Researcher: Our antibody Fv covers a patch of a PqqD family protein from unclassified Bacillota, where a strand runs beside helices bearing hydrophobic and acidic side chains.

The target sequence is MMQQLTLEMVIRRKKEISAADLGMEVAMLNEENGMYYALGEVGTRIWQLIENEVSIKTIVEQLLLEYEVEKDECEKDVFAFMDKMVASKLVYISNCI

The starting design is VH: EVQLQQSGTVLARPGASVKMSCEASGYTFTRYPMHWLKKRPGQGLEWIGTINPRRGKTSYNQRFKGKAKLTAVTSTSTAYMELSSLTNEDSAVYYCTRILDPFWASGILKYWGQGTTLTVSS VL: DIQMTQTTSSLSASLGDRVTISCRASQDILSFLTWYQQKPDGTVKLLIYYANTLESGVPSRFSGSGSGTDYSLTISNLEQEDVANYFCQQGFRRPLTFGGGTKLEIK

Predicted structure:
């Protein structure tokens, strides 16, 4: 059951995820569910940004600096992406600092 | 509404070059890489390459390096493919396609142009 | 290059039937498998990606299955508008490669 994500929530990579650089994309294996995932350009950039624990707000702010996109659209897309990352058990989330 | 409008049918002679276009509308052009495909009669589709319009970065199928050149003009939201040194093997329908989502694998093709038919005759 | 094979080039079925279209990859593609529908007028529609994820707006009578090298598209309760060419595509490694397609007709 998915909780509603907020900008203040903090994202951290799960240590159990095996990842491989396929050149322009990153492929990941979640050993818990046996599923493979591949990240495109923007997804790979977000994966790099969460190398260390960061808030969703920080991710959005950084993407707005690097990509030509409206703030509302960027936030919507990042939330949708993070929902899938959490559902796929690729990241942890927490409410607080 | 996302639309990809491709340029019209081309009749060309061997040895010539042609440049075809793909005009995008209904979305932010620079956010989505665009792929180009070739379809010959009786054969499956072939991937030519992709362009990221934000910085013009390209990636090509090795089979099309030197044959195809992909460019994009962000001010008109238009992608282009130039085919050089034409032969009968280049006679095909060519598609531009936009990916589903720049966050996940870029090989999922959501929106397709109507195709441009190229006929090379001797 | 990864070869994608659809051994059945055409298939004929009746309205209301259930049909299955097969697609085989020459190596493990880790479920990075996409299905497309090309209507007779030439328009192409994304049906399924990641082997079994149904794209928004696609009728639930379409489903995908498979893993590794063997994949299938299943169409339940065939309707007249399902007359089309169905082809698979792998997105695991470049170059992207496509199956030859399976033309579905209603008899």
């Amino acid at each position: 059951m998915m909780q509603q994500l907020t900008l203040e929530m903090v994202i951290r990579r799960k240590k159990e995820i095996s990842a491989a650089d396929l050149g322009m994309e990153v492929a990941m294996l979640n050993e818990e569910n046996g599923m493979y995932y591949a990240l495109g350009e923007v997804g790979t950039r977000i994966w790099q940004l969460i190398e260390n624990e960061v808030s969703i707000k920080t991710i959005v702010e950084q993407l707005l600096l690097e990509y030509e996109v409206e703030k509302d659209e960027c936030e919507k897309d990042v939330f949708a992406f993070m929902d899938k990352m959490v559902a796929s058990k690729l990241v942890y989330i927490s409410n607080c600092i | 509404e996302v639309q990809l409008q491709q340029s019209g049918t081309v009749l060309a002679r061997p040895g010539a070059s042609v440049k075809m276009s793909c005009e995008a509308s209904g979305y932010t052009f620079t956010r989505y890489p665009m792929h180009w495909l070739k379809k010959r009669p009786g054969q499956g589709l072939e991937w030519i390459g992709t362009i990221n319009p934000r910085r013009g970065k390209t990636s090509y199928n090795q089979r099309f390096k030197g044959k195809a050149k992909l460019t994009a003009v962000t001010s008109t939201s238009t992608a282009y493919m130039e085919l050089s040194s034409l032969t009968n093997e280049d006679s095909a329908v060519y598609y531009c396609t936009r990916i589903l989502d720049p966050f996940w694998a870029s090989g999922i093709l959501k929106y397709w142009g109507q195709g441009t038919t190229l006929t090379v005759s001797s | 290059d990864i070869q994608m094979t659809q051994t059945t080039s055409s298939l004929s079925a009746s309205l209301g039937d259930r049909v299955t279209i097969s697609c085989r990859a020459s190596q493990d593609i880790l479920s990075f498998l996409t299905w497309y529908q090309q209507k007779p007028d030439g328009t192409v529609k994304l049906l399924i990606y990641y082997a079994n994820t149904l794209e928004s707006g696609v009728p639930s009578r379409f489903s995908g299955s498979g893993s590794g090298t063997d994949y299938s598209l299943t169409i339940s309760n065939l309707e007249q508008e399902d007359v089309a060419n169905y082809f698979c595509q792998q997105g695991f490694r470049r170059p992207l490669t496509f199956g030859g397609g399976t033309k579905l007709e209603i008899k």

How do they meet?

Modeller: All structures and binding outcomes here come from computation, not measurement. HC and LC mark the antibody's heavy and light chains, unprefixed residues are the target's, and numbering runs sequentially along each chain. CDR-H3 hydrogen-bonds to the target backbone between Ala38 and Gly43, while the light chain rests against Leu22 and the strand around Tyr36. Each variant is built on the best design so far, the incumbent, and compared with it.

Researcher: What does HC P102S+F103I do? HC Pro102 sits against Val42, and HC Phe103 against Val42, Gly43, Ile46, Asp77 and Phe81.

Modeller: It is predicted to bind far worse, and no reliable structure emerges. Losing proline's rigidity and a broad aromatic ring together may unseat the loop.

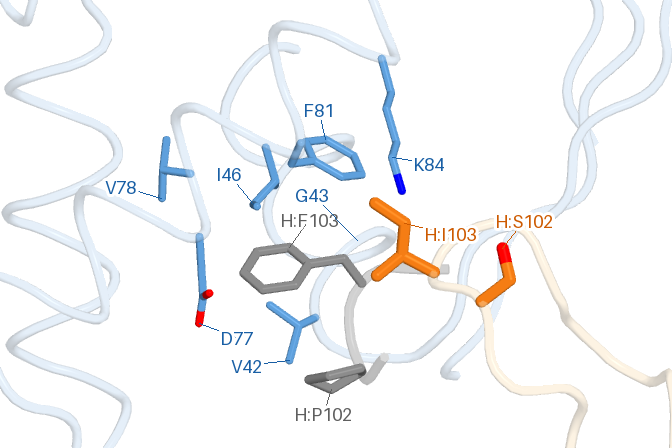
HC P102S+F103I near Val42, Ile46 and Phe81, with old side chains gray, new ones orange and target residues blue. Only one of the repeated predictions is pictured each time, with dashes for its possible hydrogen bonds; a bond that most other predictions lack is treated as absent in the text.

Researcher: And HC T28S, where the threonine only grazes Glu68 and Glu73?

Modeller: Predicted binding is about the same, so the starting design stays. The serine hydrogen-bonds to the Glu68 backbone, but such a peripheral bond may merely replace one with water.

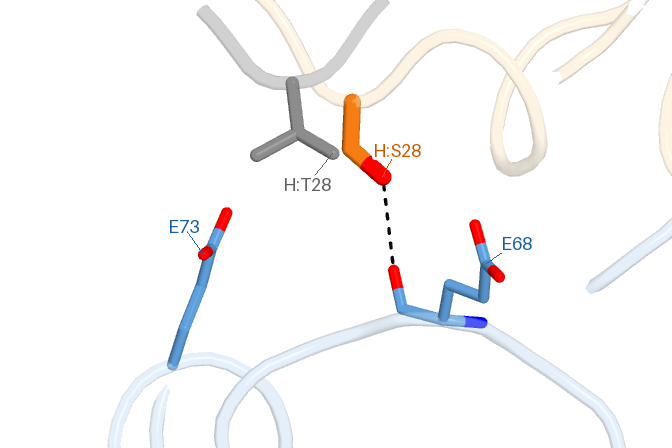
HC T28S beside Glu68 and Glu73.

Researcher: HC Arg31 touches Val69 and forms salt bridges with Glu73 and Asp77. What about HC R31I?

Modeller: This variant is predicted to bind better and becomes the incumbent. Isoleucine gives up the salt bridges but still meets Val69. A nonpolar side chain probably suits that valine, and the charge pairs may not repay the cost of shedding water.

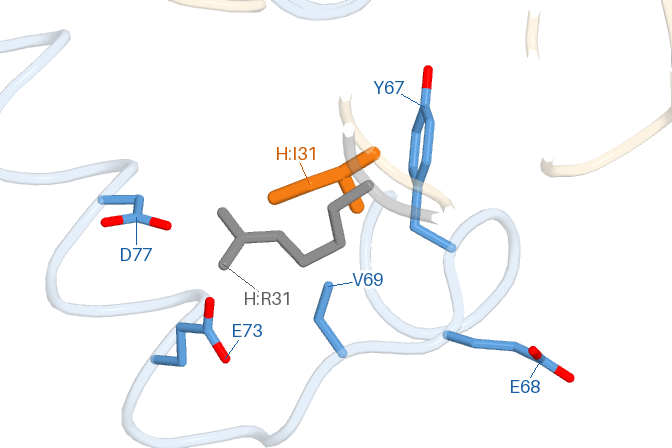
HC R31I among Val69, Glu73 and Asp77.

Researcher: Take HC I31F+S106L with LC E55Q. HC Ile31 contacts Val69, HC Ser106 hydrogen-bonds to Glu25, and LC Glu55 has no lasting contact.

Modeller: Predicted binding is far worse. HC Phe31 reaches Tyr67, Val69 and Asp77, while HC Leu106 lies against Leu22, Glu25 and Ala38 without the serine's hydrogen bonds. Covering a carboxylate with leucine is a plausible cost, though no mutation is isolated.

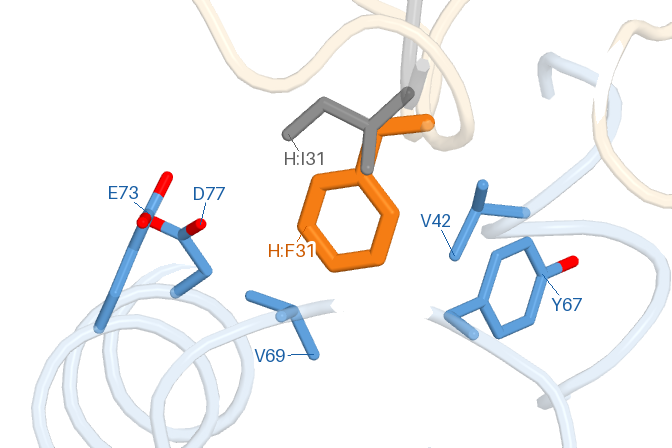
HC I31F near Tyr67, Val69 and Asp77.

Researcher: How about HC T28S+P102Y with LC L30I? HC Thr28 skims Glu68, Val69 and Glu73, HC Pro102 bonds through its backbone to Glu41 and Val42, and LC Leu30 touches Tyr36.

Modeller: They are predicted to bind worse. HC Ser28 bonds to Glu73, and LC Ile30 keeps Tyr36. HC Tyr102 bonds to Asp77, but its backbone partners shift to Val42 and Gly43, and the loop's bonds from HC Trp104 to Gly40 and HC Ala105 to Ala38 disappear. That suggests a displaced CDR-H3.

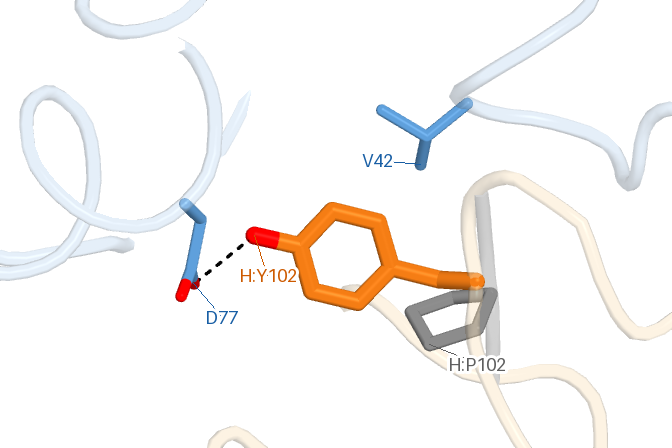
HC P102Y with Val42 and Asp77.

Researcher: Consider HC T28N+K57Q+W104I. HC Thr28 is peripheral, HC Lys57 has no steady partner, and HC Trp104 nestles against Leu39, Phe81, Lys84 and Met85.

Modeller: The variant is predicted to bind far worse, with no dependable placement on the target. I suspect isoleucine cannot fill the tryptophan's hydrophobic site, although the other mutations may contribute.

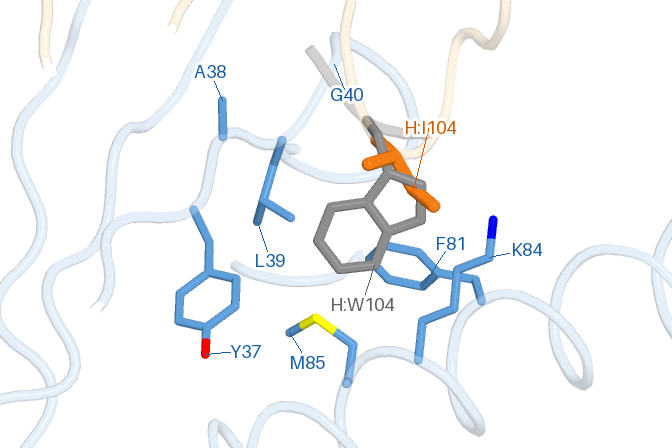
HC W104I among Leu39, Phe81, Lys84 and Met85.

Researcher: What of HC T30D+N52F? HC Thr30 brushes Glu68, and HC Asn52 hydrogen-bonds to Glu41.

Modeller: Far worse binding is predicted, and the structure is too uncertain to read. On chemical grounds, aspartate could repel Glu68, and phenylalanine cannot supply the bond to Glu41.

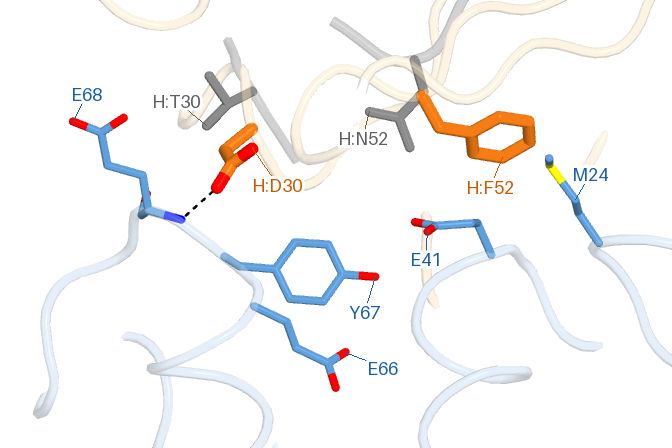
HC T30D+N52F near Glu41, Tyr67 and Glu68.

Researcher: Then HC P102A with LC R94Y, where the old residues lean on Val42 and Met24 respectively?

Modeller: This pair is predicted to bind worse. Both new residues keep the old contacts, so these don't explain it. Proline may help hold the loop in shape, but the light-chain mutation could equally be responsible.

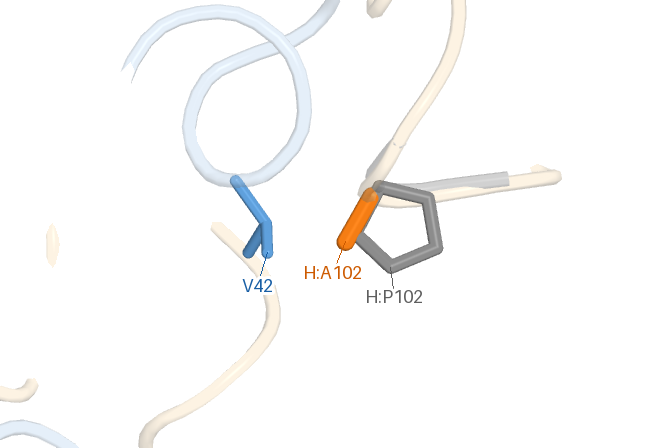
HC P102A beside Val42.

Researcher: What happens with HC L100A and LC L30G? HC Leu100 makes no stable target contact, while LC Leu30 rests on Tyr36.

Modeller: Predicted binding is worse. LC Gly30 hardly reaches Tyr36, LC Phe92 leaves Leu22, and HC Trp104 loses its bond to Gly40. Removing the leucines may cost both direct packing and internal loop support.

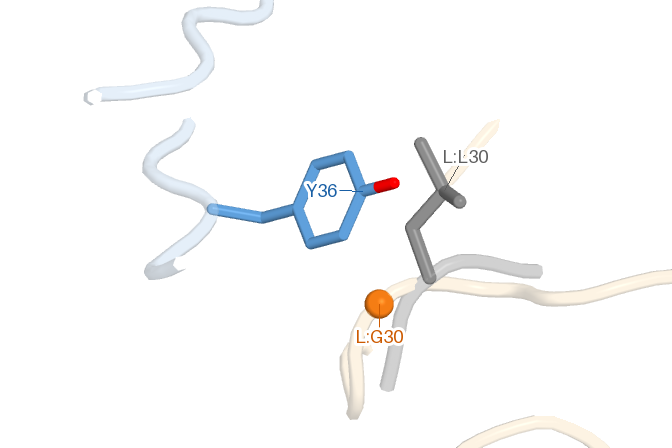
LC L30G beside Tyr36.

Researcher: And HC K57E+A105S? HC Lys57 has no regular partner, and HC Ala105 pairs with the backbone of Ala38.

Modeller: Together they are predicted to bind better, and both join HC R31I in the incumbent. HC Ser105 keeps the backbone bond and adds a hydrogen bond to Glu25, while HC Glu57 stays unengaged. The new bond is the likelier explanation, though the mutations aren't separated.

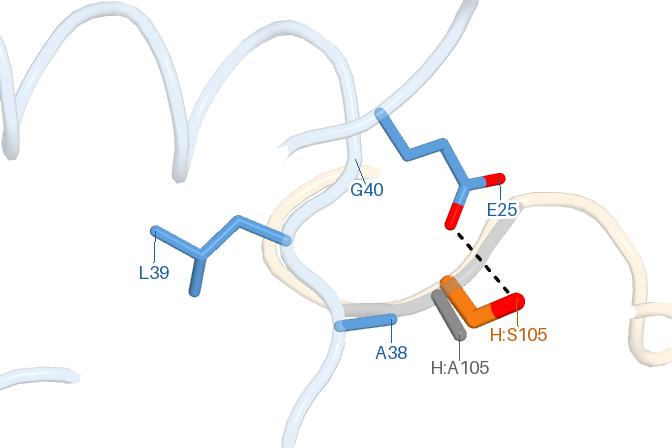
HC A105S with Glu25 and Ala38.

Researcher: HC Ile31 now touches Tyr67 and Val69, and LC Phe32 covers Tyr36, Tyr37 and Ala38. How does HC I31T with LC F32Y fare?

Modeller: It is predicted to bind far worse. HC Thr31 loses that packing and merely grazes Glu41. LC Tyr32 touches Tyr36 and bonds to its backbone, but leaves Tyr37 and Ala38. Added polarity seems a poor trade for nonpolar contact here.

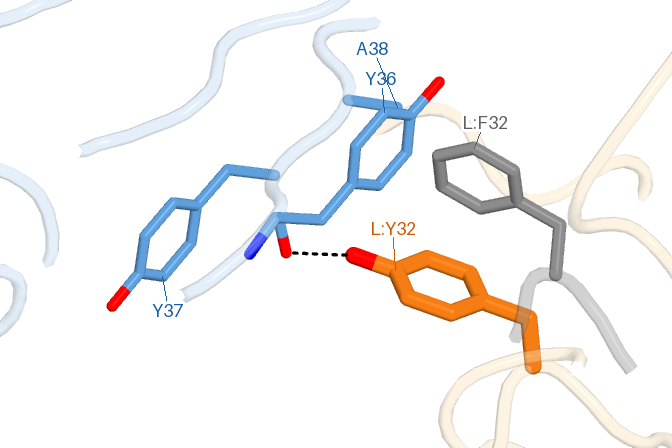
LC F32Y along Tyr36, Tyr37 and Ala38.

Researcher: What about HC R54H? The arginine forms a salt bridge with Glu41, bonds to the Glu66 backbone and lies against Tyr67.

Modeller: Predicted binding is essentially unchanged, so the incumbent stands. Histidine keeps the same partners, with a hydrogen bond to Glu41 replacing the salt bridge. A full positive charge appears unnecessary.

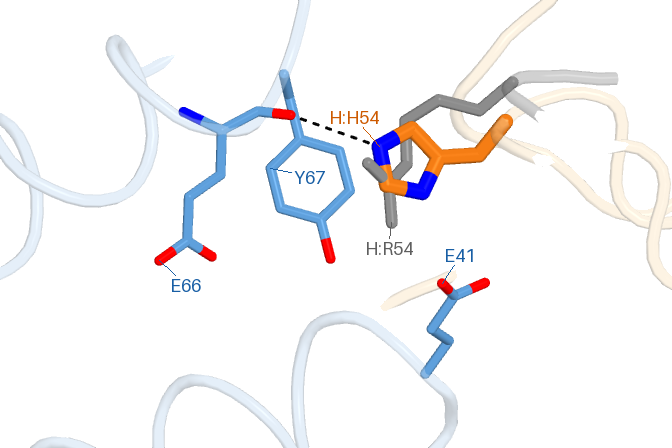
HC R54H with Glu41, Glu66 and Tyr67.

Researcher: And LC F32W+Y50R? LC Phe32 spans Tyr36 to Ala38, and LC Tyr50 just reaches Ala38.

Modeller: That combination is predicted to bind far worse. LC Trp32 retains only Ala38, and LC Arg50 remains marginal. Elsewhere, HC Arg54 loses its salt bridge and HC Trp104 leaves Tyr37, so the extra bulk or charge may shift the whole Fv.

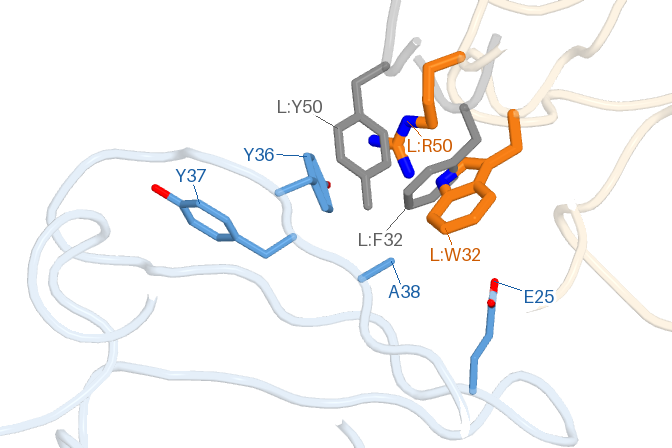
LC F32W+Y50R near Glu25, Tyr36, Tyr37 and Ala38.

Researcher: Take HC R54H+S105N. HC Arg54 engages Glu41, Glu66 and Tyr67, and HC Ser105 bonds to Glu25 and the Ala38 backbone.

Modeller: Better binding is predicted, making this the incumbent. HC Asn105 keeps the serine's bonds and also presses against Ala38. HC His54 holds Glu66 and Tyr67, though HC Glu57 now sits near the like-charged Glu41. Since HC R54H alone is neutral, the gain probably involves the asparagine, by itself or with the histidine.

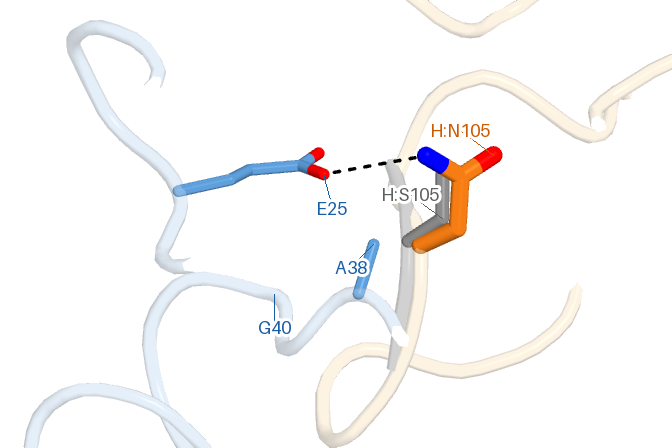
HC S105N with Glu25, Ala38 and Gly40.

Researcher: What does HC I31F+D101S+N105S do? HC Ile31 meets Tyr67 and Val69, HC Asp101 has no steady contact, and HC Asn105 engages Glu25 and Ala38.

Modeller: It is predicted to bind better and takes over as incumbent. HC Phe31 adds Val42 to its partners, HC Ser101 stays unengaged, and HC Ser105 keeps the hydrogen bonds without the Ala38 packing. HC Phe103 gains Val78, and LC Phe92 bonds to the Met24 backbone. Fuller hydrophobic packing and less negative charge near an acidic surface may both help. Phenylalanine is evidently tolerated here, which hints that the earlier HC I31F variant suffers from its other mutations or its different background.

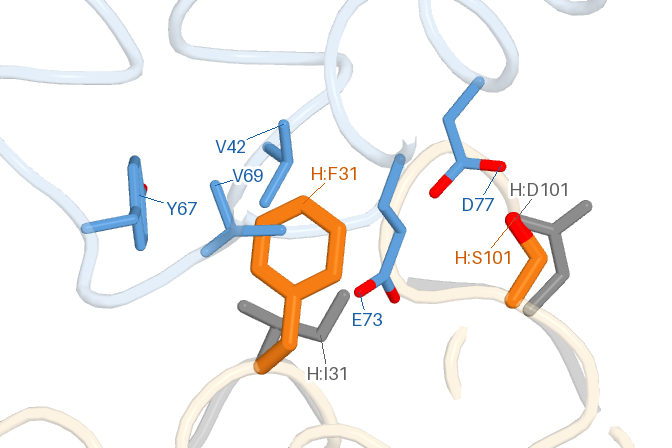
HC I31F+D101S near Val42, Tyr67, Val69 and Asp77.

Researcher: Which design is best overall?

Modeller: That one, which is predicted to bind far better than the start and has a confidently modelled interface. It carries HC R31F+R54H+K57E+D101S+A105S and an unchanged light chain.

Its sequence is VH: EVQLQQSGTVLARPGASVKMSCEASGYTFTFYPMHWLKKRPGQGLEWIGTINPHRGETSYNQRFKGKAKLTAVTSTSTAYMELSSLTNEDSAVYYCTRILSPFWSSGILKYWGQGTTLTVSS VL: DIQMTQTTSSLSASLGDRVTISCRASQDILSFLTWYQQKPDGTVKLLIYYANTLESGVPSRFSGSGSGTDYSLTISNLEQEDVANYFCQQGFRRPLTFGGGTKLEIK

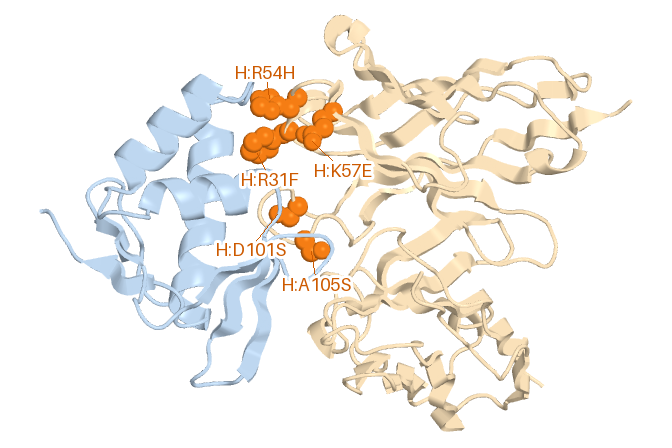
The whole final complex, with the target pale blue, the binder pale orange and side chains that differ from the start as orange spheres.

Researcher: So what does this target want from a binder?

Modeller: The predictions favor a CDR-H3 that pairs with the target backbone from Ala38 to Val42, keeps HC Pro102, and sets the aromatic HC Phe103 and HC Trp104 around Phe81. They favor a hydrophobic residue at HC 31 against Tyr67 and Val69, compact hydrogen-bond donors at HC 105 and HC 106 for Glu25, and donors at HC 52 and HC 54 for Glu41. Along the strand, they favor retaining the nonpolar LC Leu30 and LC Phe32.

Variants that shrink the CDR-H3 aromatics, replace the proline, put hydrophobic groups in place of those donors, or alter LC Phe32 are all predicted to bind worse, though each warning rests on combined mutations. Acidic as this surface is, the predictions favor close packing and neutral hydrogen bonds, with no evident need for salt bridges.